# Fitting a helical minibinder to a CheY-like protein

The site on this CheY-like chemotaxis protein from Sphingomonadaceae posed a mixed chemical problem. A helix with exposed hydrophobic side chains lay beside loops bearing several aspartates and a lysine. Covering nonpolar surface generally favors association, but stripping water from nearby charges is costly unless they find new partners.

Target sequence: MAFFQDETGFPPGYTILLVEDDPLVARVASDQLESIGCTVAHIAASAEAAIRWIDADGDVDMVFSDIVMPGMNGVALATYLAERRPEISVLLTTGYGSSLLQEQARQFQVIGKPWQSADVALAIGGMAGKPVMQQPVLRA

Starting binder, 64 residues: MSMKEKTKEALKKLKKLIEKYDDEAYEKFVKRQIEKIKKAKSEDEYEYIYYTLEFVKNYIEKNQ

The two are predicted to dock like this:
């Protein structure tokens, strides 16, 4: 039996904080994320709102955010989280980016826009925080 | 073509597409994007709106 899940086989109940200011975009994104088994636990309309939610004991497996957005950008958000809540994975998305923002983002997982649910599933599989071992009998 | 022009073209295409579906949520979304385009002043702001429009358009095309 392979350890790896297919693109839709990441852990059930995987929770996401979605950072998105438009309610239709948030709904569209939520539908696509839920179609692959994620739960969108909270939607923040800005990076600043996301930080407030996290700082108020918010807990999720992953934060999913644009890099380029009004106000605080997604790289700054990801940097904040890496320092304060390193157990929370961060997935960023961009349509293209200034080479400066892309350089700053290279330490984080980034997917292109327009993204589809399969792109997110693949990215999450690489970030799930659980090693996927091909050697189940190897103990120590 | 500038990012502003690309964004306006993407908006026109989305407006045409949503006519087929008579959905108030789609119409409200377009109105919000029009207001964002009016207020936008930088290439980054237009880029954000452009990819937002394309994201919704691609969703509609696949799920309608």
């Amino acid at each position: 039996m392979a350890f790896f899940q297919d693109e839709t086989g990441f852990p059930p109940g995987y929770t996401i904080l979605l950072v998105e200011d438009d309610p239709l975009v948030a709904r569209v994104a939520s539908d696509q994320l839920e179609s692959i088994g994620c739960t969108v636990a909270h939607i923040a309309a800005s990076a600043e709102a996301a930080i407030r939610w996290i700082d108020a004991d918010g807990d999720v497996d992953m934060v999913f955010s644009d890099i380029v957005m009004p106000g605080m950008n997604g790289v700054a958000l990801a940097t904040y989280l890496a320092e304060r809540r390193p157990e929370i994975s961060v997935l960023l998305t961009t349509g293209y980016g200034s080479s400066l923002l892309q350089e700053q983002a290279r330490q984080f997982q980034v997917i292109g826009k327009p993204w589809q649910s399969a792109d997110v599933a693949l990215a999450i599989g690489g970030m799930a925080g659980k090693p996927v071992m091909q050697q189940p009998v190897l103990r120590a | 073509m500038s990012m502003k022009e690309k964004t306006k073209e993407a908006l026109k295409k989305l407006k045409k597409l949503i006519e087929k579906y008579d959905d108030e949520a789609y119409e409200k979304f377009v109105k919000r994007q029009i207001e964002k385009i009016k207020k936008a002043k930088s290439e980054d702001e237009y880029e954000y709106i452009y990819y937002t429009l394309e994201f919704v358009k691609n969703y509609i095309e696949k799920n309608q």

All structures and outcomes here came from computed predictions, not from measured affinities. A script made each variant by mutating the best design so far, called the baseline.

In the starting model, binder helix 2 laid Y26 and F29 against target L24, while binder R32 and K36 formed salt bridges with target D22 and D21, respectively. On binder helix 3, E47, Y48 and Y51 faced the target's loops, and F55 and Y59 rested against its helix.

## 1. F29->P, E43->V, Y51->F and F55->M

Together, these mutations were likely a large setback. The variant could not be placed reliably on the target, so only the old contacts offered clues. Binder F29 had covered target D22, L24 and V25, and binder F55 a patch including target V28 and W115. Binder Y51 had met target G95, Y96 and K113, while binder E43 had no steady partner. Proline was a plausible culprit, since it removes the ring and disrupts helices, but it was not tested alone.

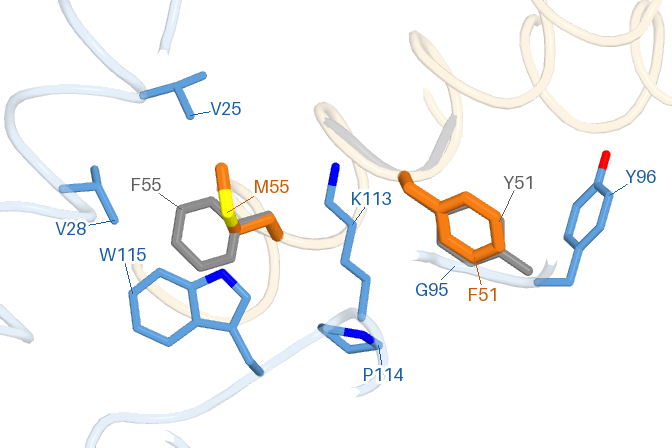
Binder F55->M and Y51->F, laid onto the earlier pose near target V28, Y96, K113 and W115, with old side chains gray, new ones orange and target residues blue. These views use one predicted model apiece and draw its polar contacts as dashes; only those that persist from model to model count as bonds in the text.

## 2. E35->A

As a variant of the baseline, E35->A was predicted to be about as effective a binder. Neither glutamate nor alanine at this helix 2 position made lasting contact with the target, which probably explains why losing the charge mattered little. The starting design remained the baseline.

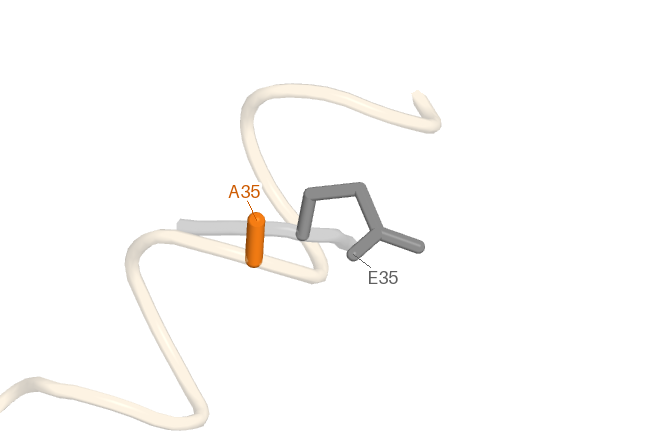
Binder E35->A, with no target residue near enough to be drawn.

## 3. A25->E and Y26->W

Applied to this binder, A25->E and Y26->W yielded a tighter predicted binder. On helix 2, binder A25 had only grazed target L24; the longer glutamate lay against it and formed a salt bridge with target R27. Binder W26 covered target L24, as tyrosine had. The new charge pair offered an attractive explanation, although the mutations were not separated. Both entered the baseline.

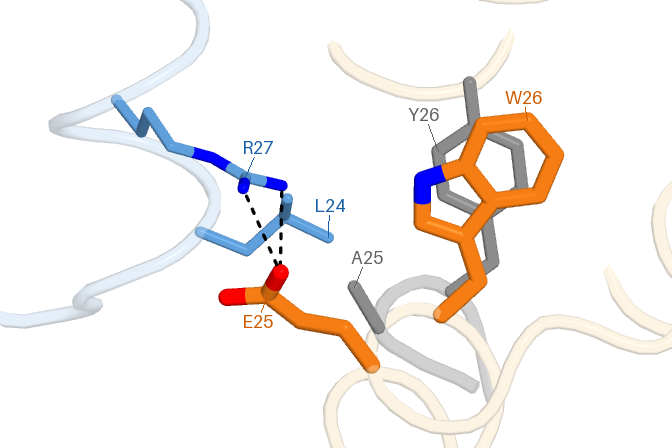
Binder A25->E and Y26->W beside target L24 and R27.

## 4. F29->W

Compared with the baseline, F29->W was predicted to reduce affinity sharply. Tryptophan kept phenylalanine's contacts with target L24 and V25 and donated a hydrogen bond to target D22. However, binder Q33 lost its own hydrogen bond to that aspartate, binder K36 lost its salt bridge with target D21, and binder R32 left target P23. The larger ring apparently unsettled its neighbors, and contacts gained along helix 3 did not compensate.

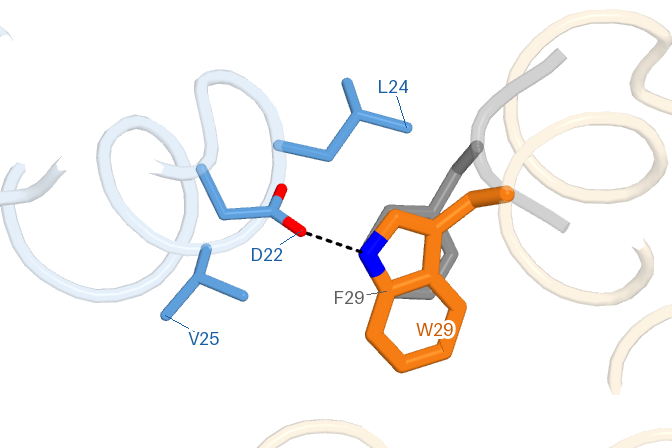
Binder F29->W beside target D22, L24 and V25.

## 5. V56->L and Y59->Q

This pair on helix 3 was likely a wash. Binder V56 had touched target L24, whereas leucine reached target V25 and V28. Binder Q59 stayed against target V28 but exchanged tyrosine's hydrogen bond to target D31 for one to Q32. These looked like trades between comparable interactions, and neither mutation was kept.

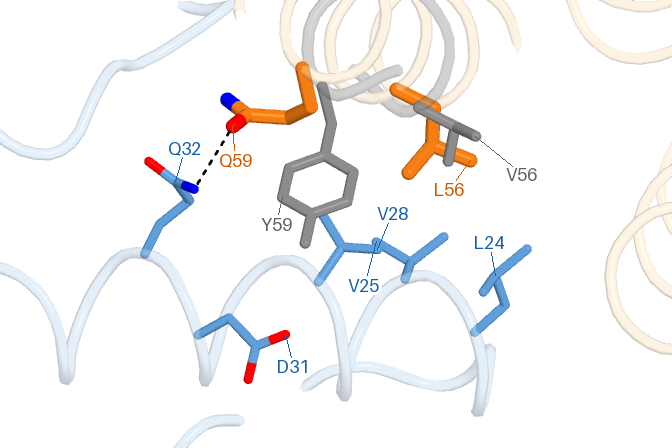
Binder V56->L and Y59->Q near target L24, V25, V28, D31 and Q32.

## 6. E25->V and R32->E

The variant carrying E25->V and R32->E was expected to be a much weaker binder. No dependable arrangement of the complex emerged. Valine could not maintain the salt bridge to target R27, and glutamate put a negative charge where arginine had paired with target D22. Either change could have contributed.

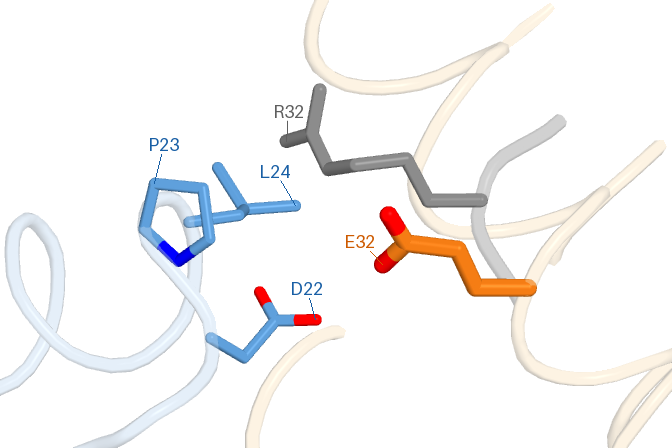
Binder R32->E near target D22, P23 and L24.

## 7. R32->M, K36->N, Y48->M and Y51->W

These mutations yielded a far looser binder in the prediction, with no trustworthy placement on the target. They removed the positive partners of target D22 and D21, along with the binder Y48 hydroxyl that had bonded to target D21. They also enlarged the ring beside target G95 and K113. Leaving the acidic loop unpartnered was a reasonable suspect, but the blame could not be divided.

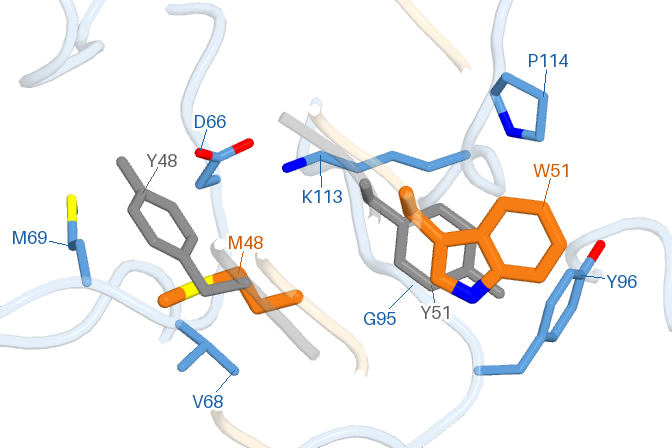
Binder Y51->W and Y48->M near target D66, V68, G95 and K113.

## 8. Y51->G

Relative to the baseline, Y51->G was predicted to enhance affinity. The tyrosine on helix 3 had pressed against target G95 and K113, which glycine scarcely reached. Binder E54 and F55 now met target P114, and binder Y48 hydrogen-bonded to target D66, although hydrogen bonds from binder Q33 and E47 disappeared.

Glycine usually costs helix stability, so the result suggested that removing the ring let the helix settle more favorably against the loops. A side chain can make contacts and still be in the way. G51 joined the baseline.

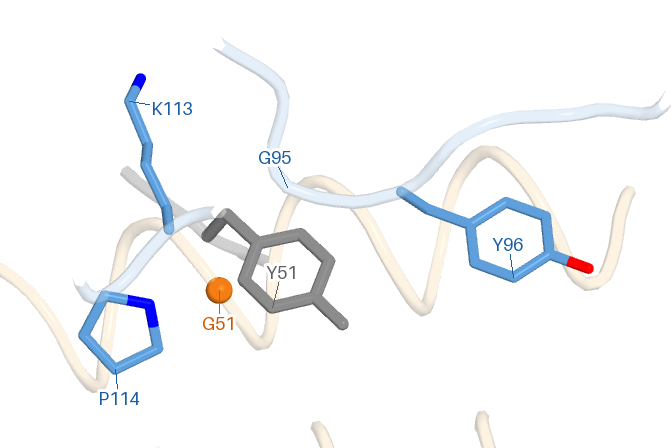
Binder Y51->G beside target G95, Y96, K113 and P114.

## 9. F29->I and N63->D

These mutations were likely a major setback. Isoleucine retained target L24 and V25 but lost phenylalanine's contact with target D22. Binder position 63 had no steady partner before or after. The contacts therefore pointed toward a poorer fit of the branched side chain, though an effect of the added negative charge could not be excluded.

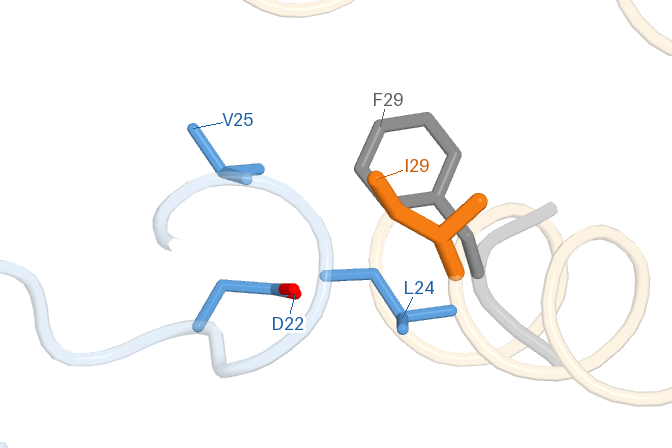
Binder F29->I beside target D22, L24 and V25.

## 10. D44->Y and T52->F

With D44->Y and T52->F, the design was modelled as a much weaker binder. Binder position 44 switched from target S98 to L101. Binder T52 had only brushed target V25 and K113, whereas phenylalanine lay against target E20, D22 and V25. Binder Y48 also lost its hydrogen bond to target D66. One possible cost was that the new phenyl ring screened carboxylates from water without offering a polar partner.

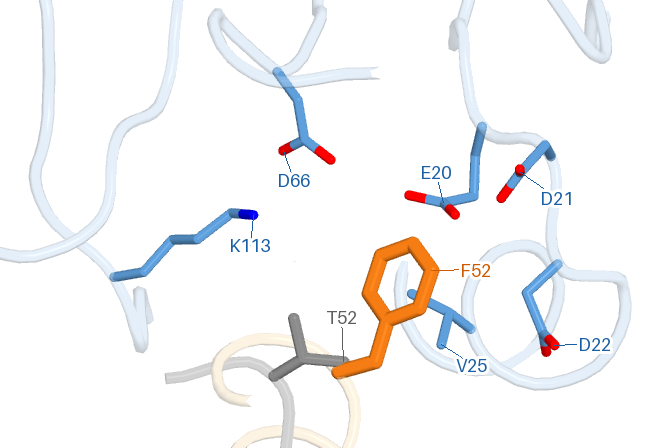
Binder T52->F near target E20, D22, V25, D66 and K113.

## 11. E25->L, E54->Y, F55->Y and N63->K

Applied together, these mutations yielded a far looser predicted binder. Leucine gave up the salt bridge with target R27. Binder Y55 gained a hydrogen bond to target Q32 but lost phenylalanine's contacts with target A29 and P114. Binder Y54 still met target P114, and binder K63 found no steady partner. The lost charge pair and a hydroxyl brought into a hydrophobic patch were both plausible penalties.

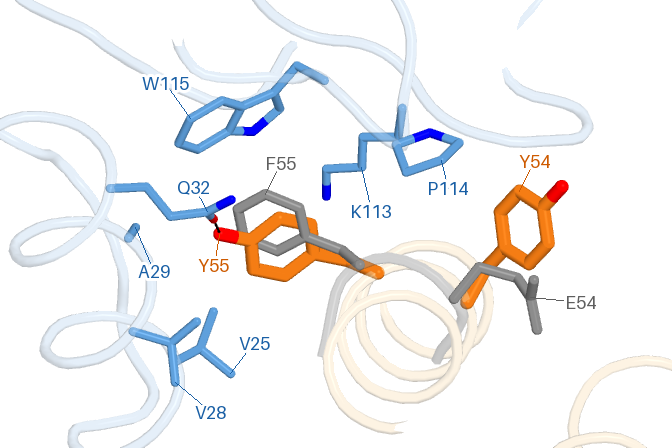
Binder F55->Y and E54->Y near target V28, A29, Q32, P114 and W115.

## 12. F29->W, R32->M, E47->D and Y48->M

Compared with the baseline, this set was predicted to reduce affinity. Binder M32 lost the salt bridge to target D22, and binder M48 kept target V68 but lost D66. In return, binder W29 hydrogen-bonded to target D22, and binder D47 to the backbone of target Y96 and G97.

The decline was milder than for F29->W alone on an earlier baseline, a hint that the cost of a mutation depended on its surroundings.

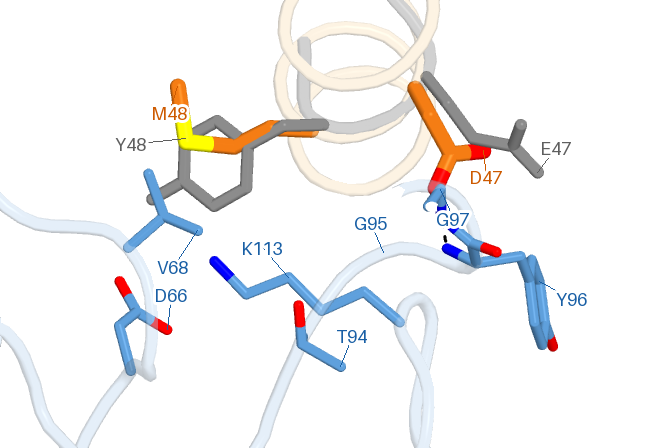
Binder Y48->M and E47->D near target D66, V68, Y96 and G97.

## 13. E25->R, F29->H, E47->Q and Y59->M

This combination was likely a severe setback, and its position on the target was unresolved. Judging from the baseline, arginine would have faced the like charge of target R27, and histidine would have brought a more polar ring to target L24 and V25. Methionine lacked the hydroxyl that had bonded to target D31. Any effect of binder Q47, at the position facing target Y96, was hidden among the rest.

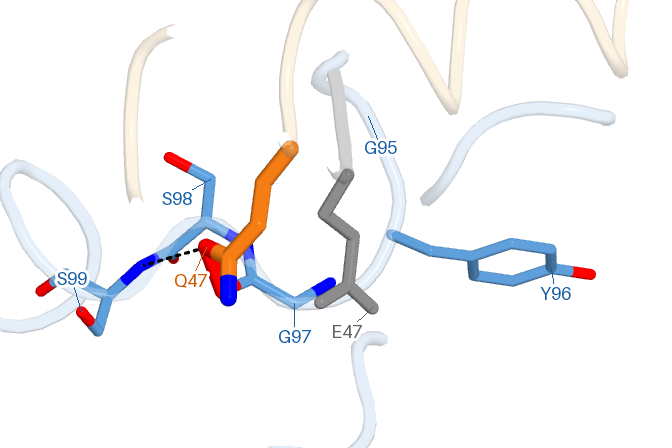
Binder E47->Q near the target segment from G95 to S99.

## 14. R32->E

As a single mutation of the baseline, R32->E gave a much weaker predicted binder. Arginine had paired with target D22 and rested on target P23; glutamate instead placed a negative charge close to that aspartate. This variant isolated a mutation from variant 6 and supported a simple inference: attraction had been replaced by repulsion.

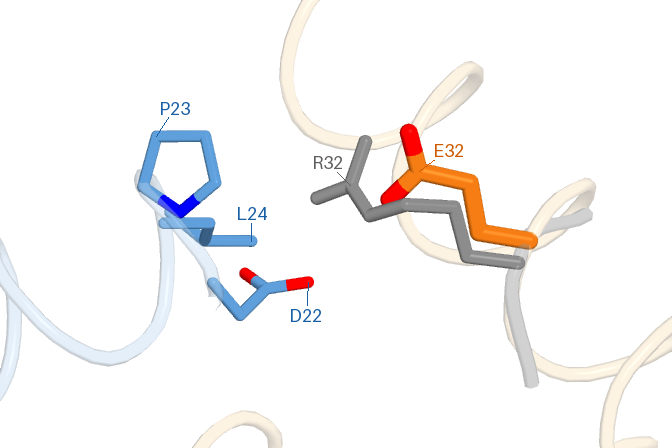
Binder R32->E beside target D22, P23 and L24.

## 15. M3->I

Applied to this binder, M3->I yielded a looser complex in the prediction. Neither residue at this helix 1 position had a steady target contact. Elsewhere, binder W26 lost target L24 and binder E47 lost target Y96, while binder V56 gained target V25 and V28. A shift within the helical bundle was conceivable, but the contacts did not clearly explain the result.

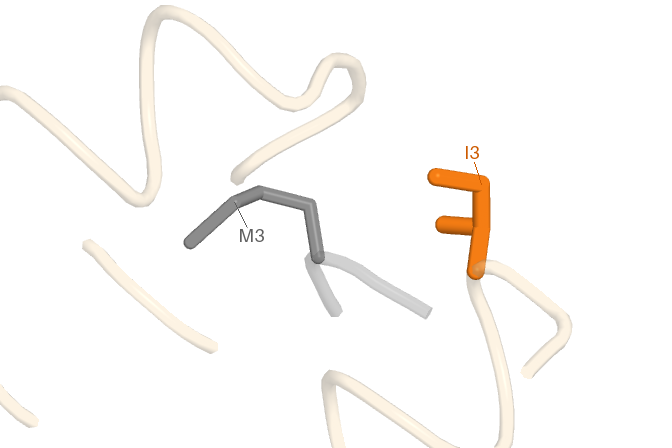
Binder M3->I, with the old binder laid onto the new pose and no target residue close enough to be drawn.

## 16. R32->Q and F55->L

Against the baseline, this pair was predicted to reduce affinity greatly. Neutral glutamine hardly reached target D22, arginine's former partner. Binder F55 had spanned target V25, V28, A29, P114 and W115, of which leucine retained only W115. Both helices thus seemed to lose an anchor, and a new hydrogen bond from binder T52 to target K113 did not make up the difference.

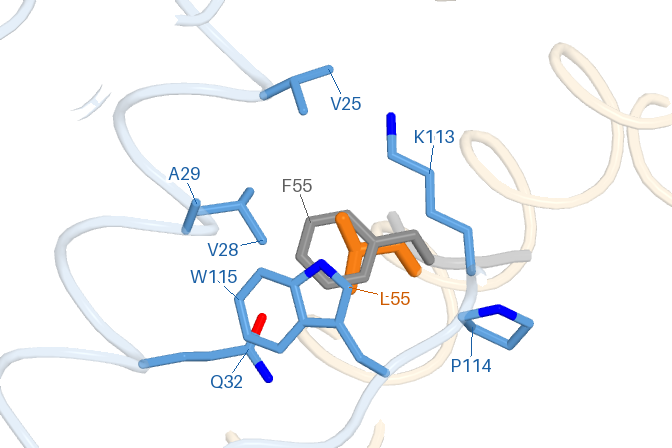
Binder F55->L near target V25, V28, A29, P114 and W115.

## 17. E47->S

E47->S was likely a wash. Glutamate had rested against target Y96, whereas serine hydrogen-bonded to that residue's backbone, partly through its own main chain. The polar interactions apparently balanced the lost packing, and the baseline kept E47.

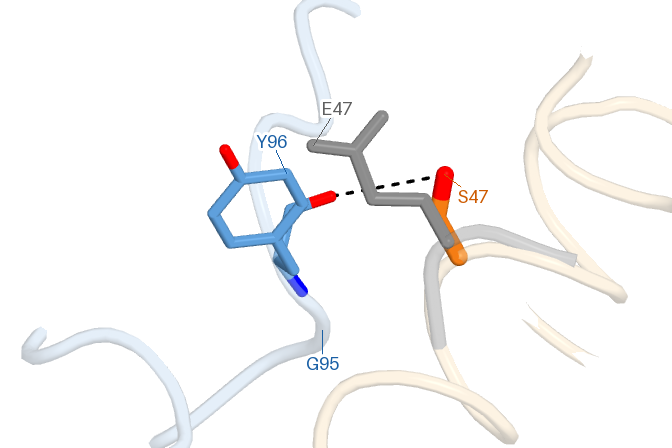
Binder E47->S beside target G95 and Y96.

## 18. M3->I, W26->Y, E47->Q and Y48->E

As a variant of the baseline, this combination was predicted to be a stronger binder. Binder Y26 and Q47 kept their predecessors' contacts with target L24 and Y96, respectively, and binder I3 stayed off the interface. Binder Y48 had hydrogen-bonded to target D66 and lain against V68. Glutamate retained target V68, formed a salt bridge with target K113, and hydrogen-bonded to target T94 and the backbone of G95. Binder T52 also bonded to target K113.

The new carboxylate sat close to target D66, but its partners may have offset the repulsion, perhaps helped by the loss of charge at binder position 47. No single mutation could be credited, and M3->I had been unfavorable alone. All four were carried forward.

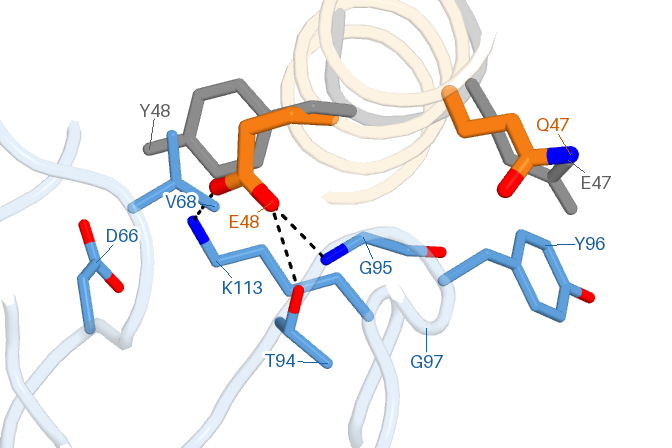
Binder Y48->E and E47->Q near target D66, V68, T94, G95, Y96 and K113.

## The resulting design

Variant 18 was the best design overall and was predicted to bind far better than the start. It carried M3->I, A25->E, E47->Q, Y48->E and Y51->G, with position 26 restored to tyrosine.

Final sequence: MSIKEKTKEALKKLKKLIEKYDDEEYEKFVKRQIEKIKKAKSEDEYQEIYGTLEFVKNYIEKNQ

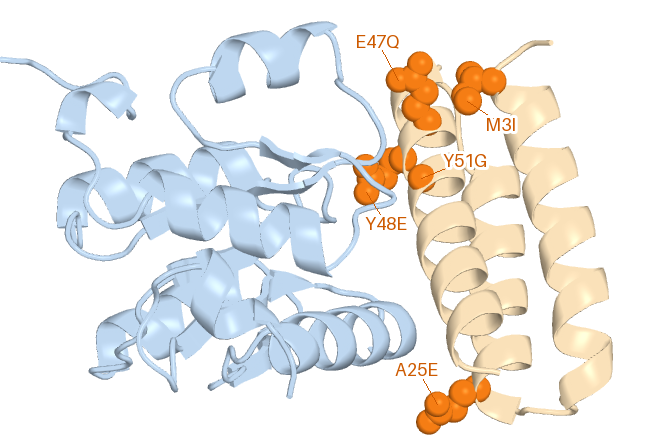
The whole final complex, with the target pale blue, the binder pale orange and side chains that differ from the start as orange spheres.

## What this target wants from a binder

On binder helix 2, the predictions favored a phenylalanine flanked by matching charges. Binder F29 covered target D22, L24 and V25, with an aromatic residue at binder position 26 alongside. Binder E25, R32 and K36 paired with target R27, D22 and D21, respectively. The evidence was firmest for binder F29 and R32, each of which was mutated alone.

On helix 3, the favored designs kept F55 on the hydrophobic patch between target V25 and W115, and had glycine at binder position 51. The best also offered binder E48 and T52 as polar partners for target K113. Binder positions 47, 56 and 59 tolerated some variation.

The predictions argued against a negative charge at binder position 32 and a larger ring at 29. With less certainty, since the mutations came in groups, they also disfavored other replacements of binder F29 or F55, loss of the acid at 25, and a bulky ring at 52.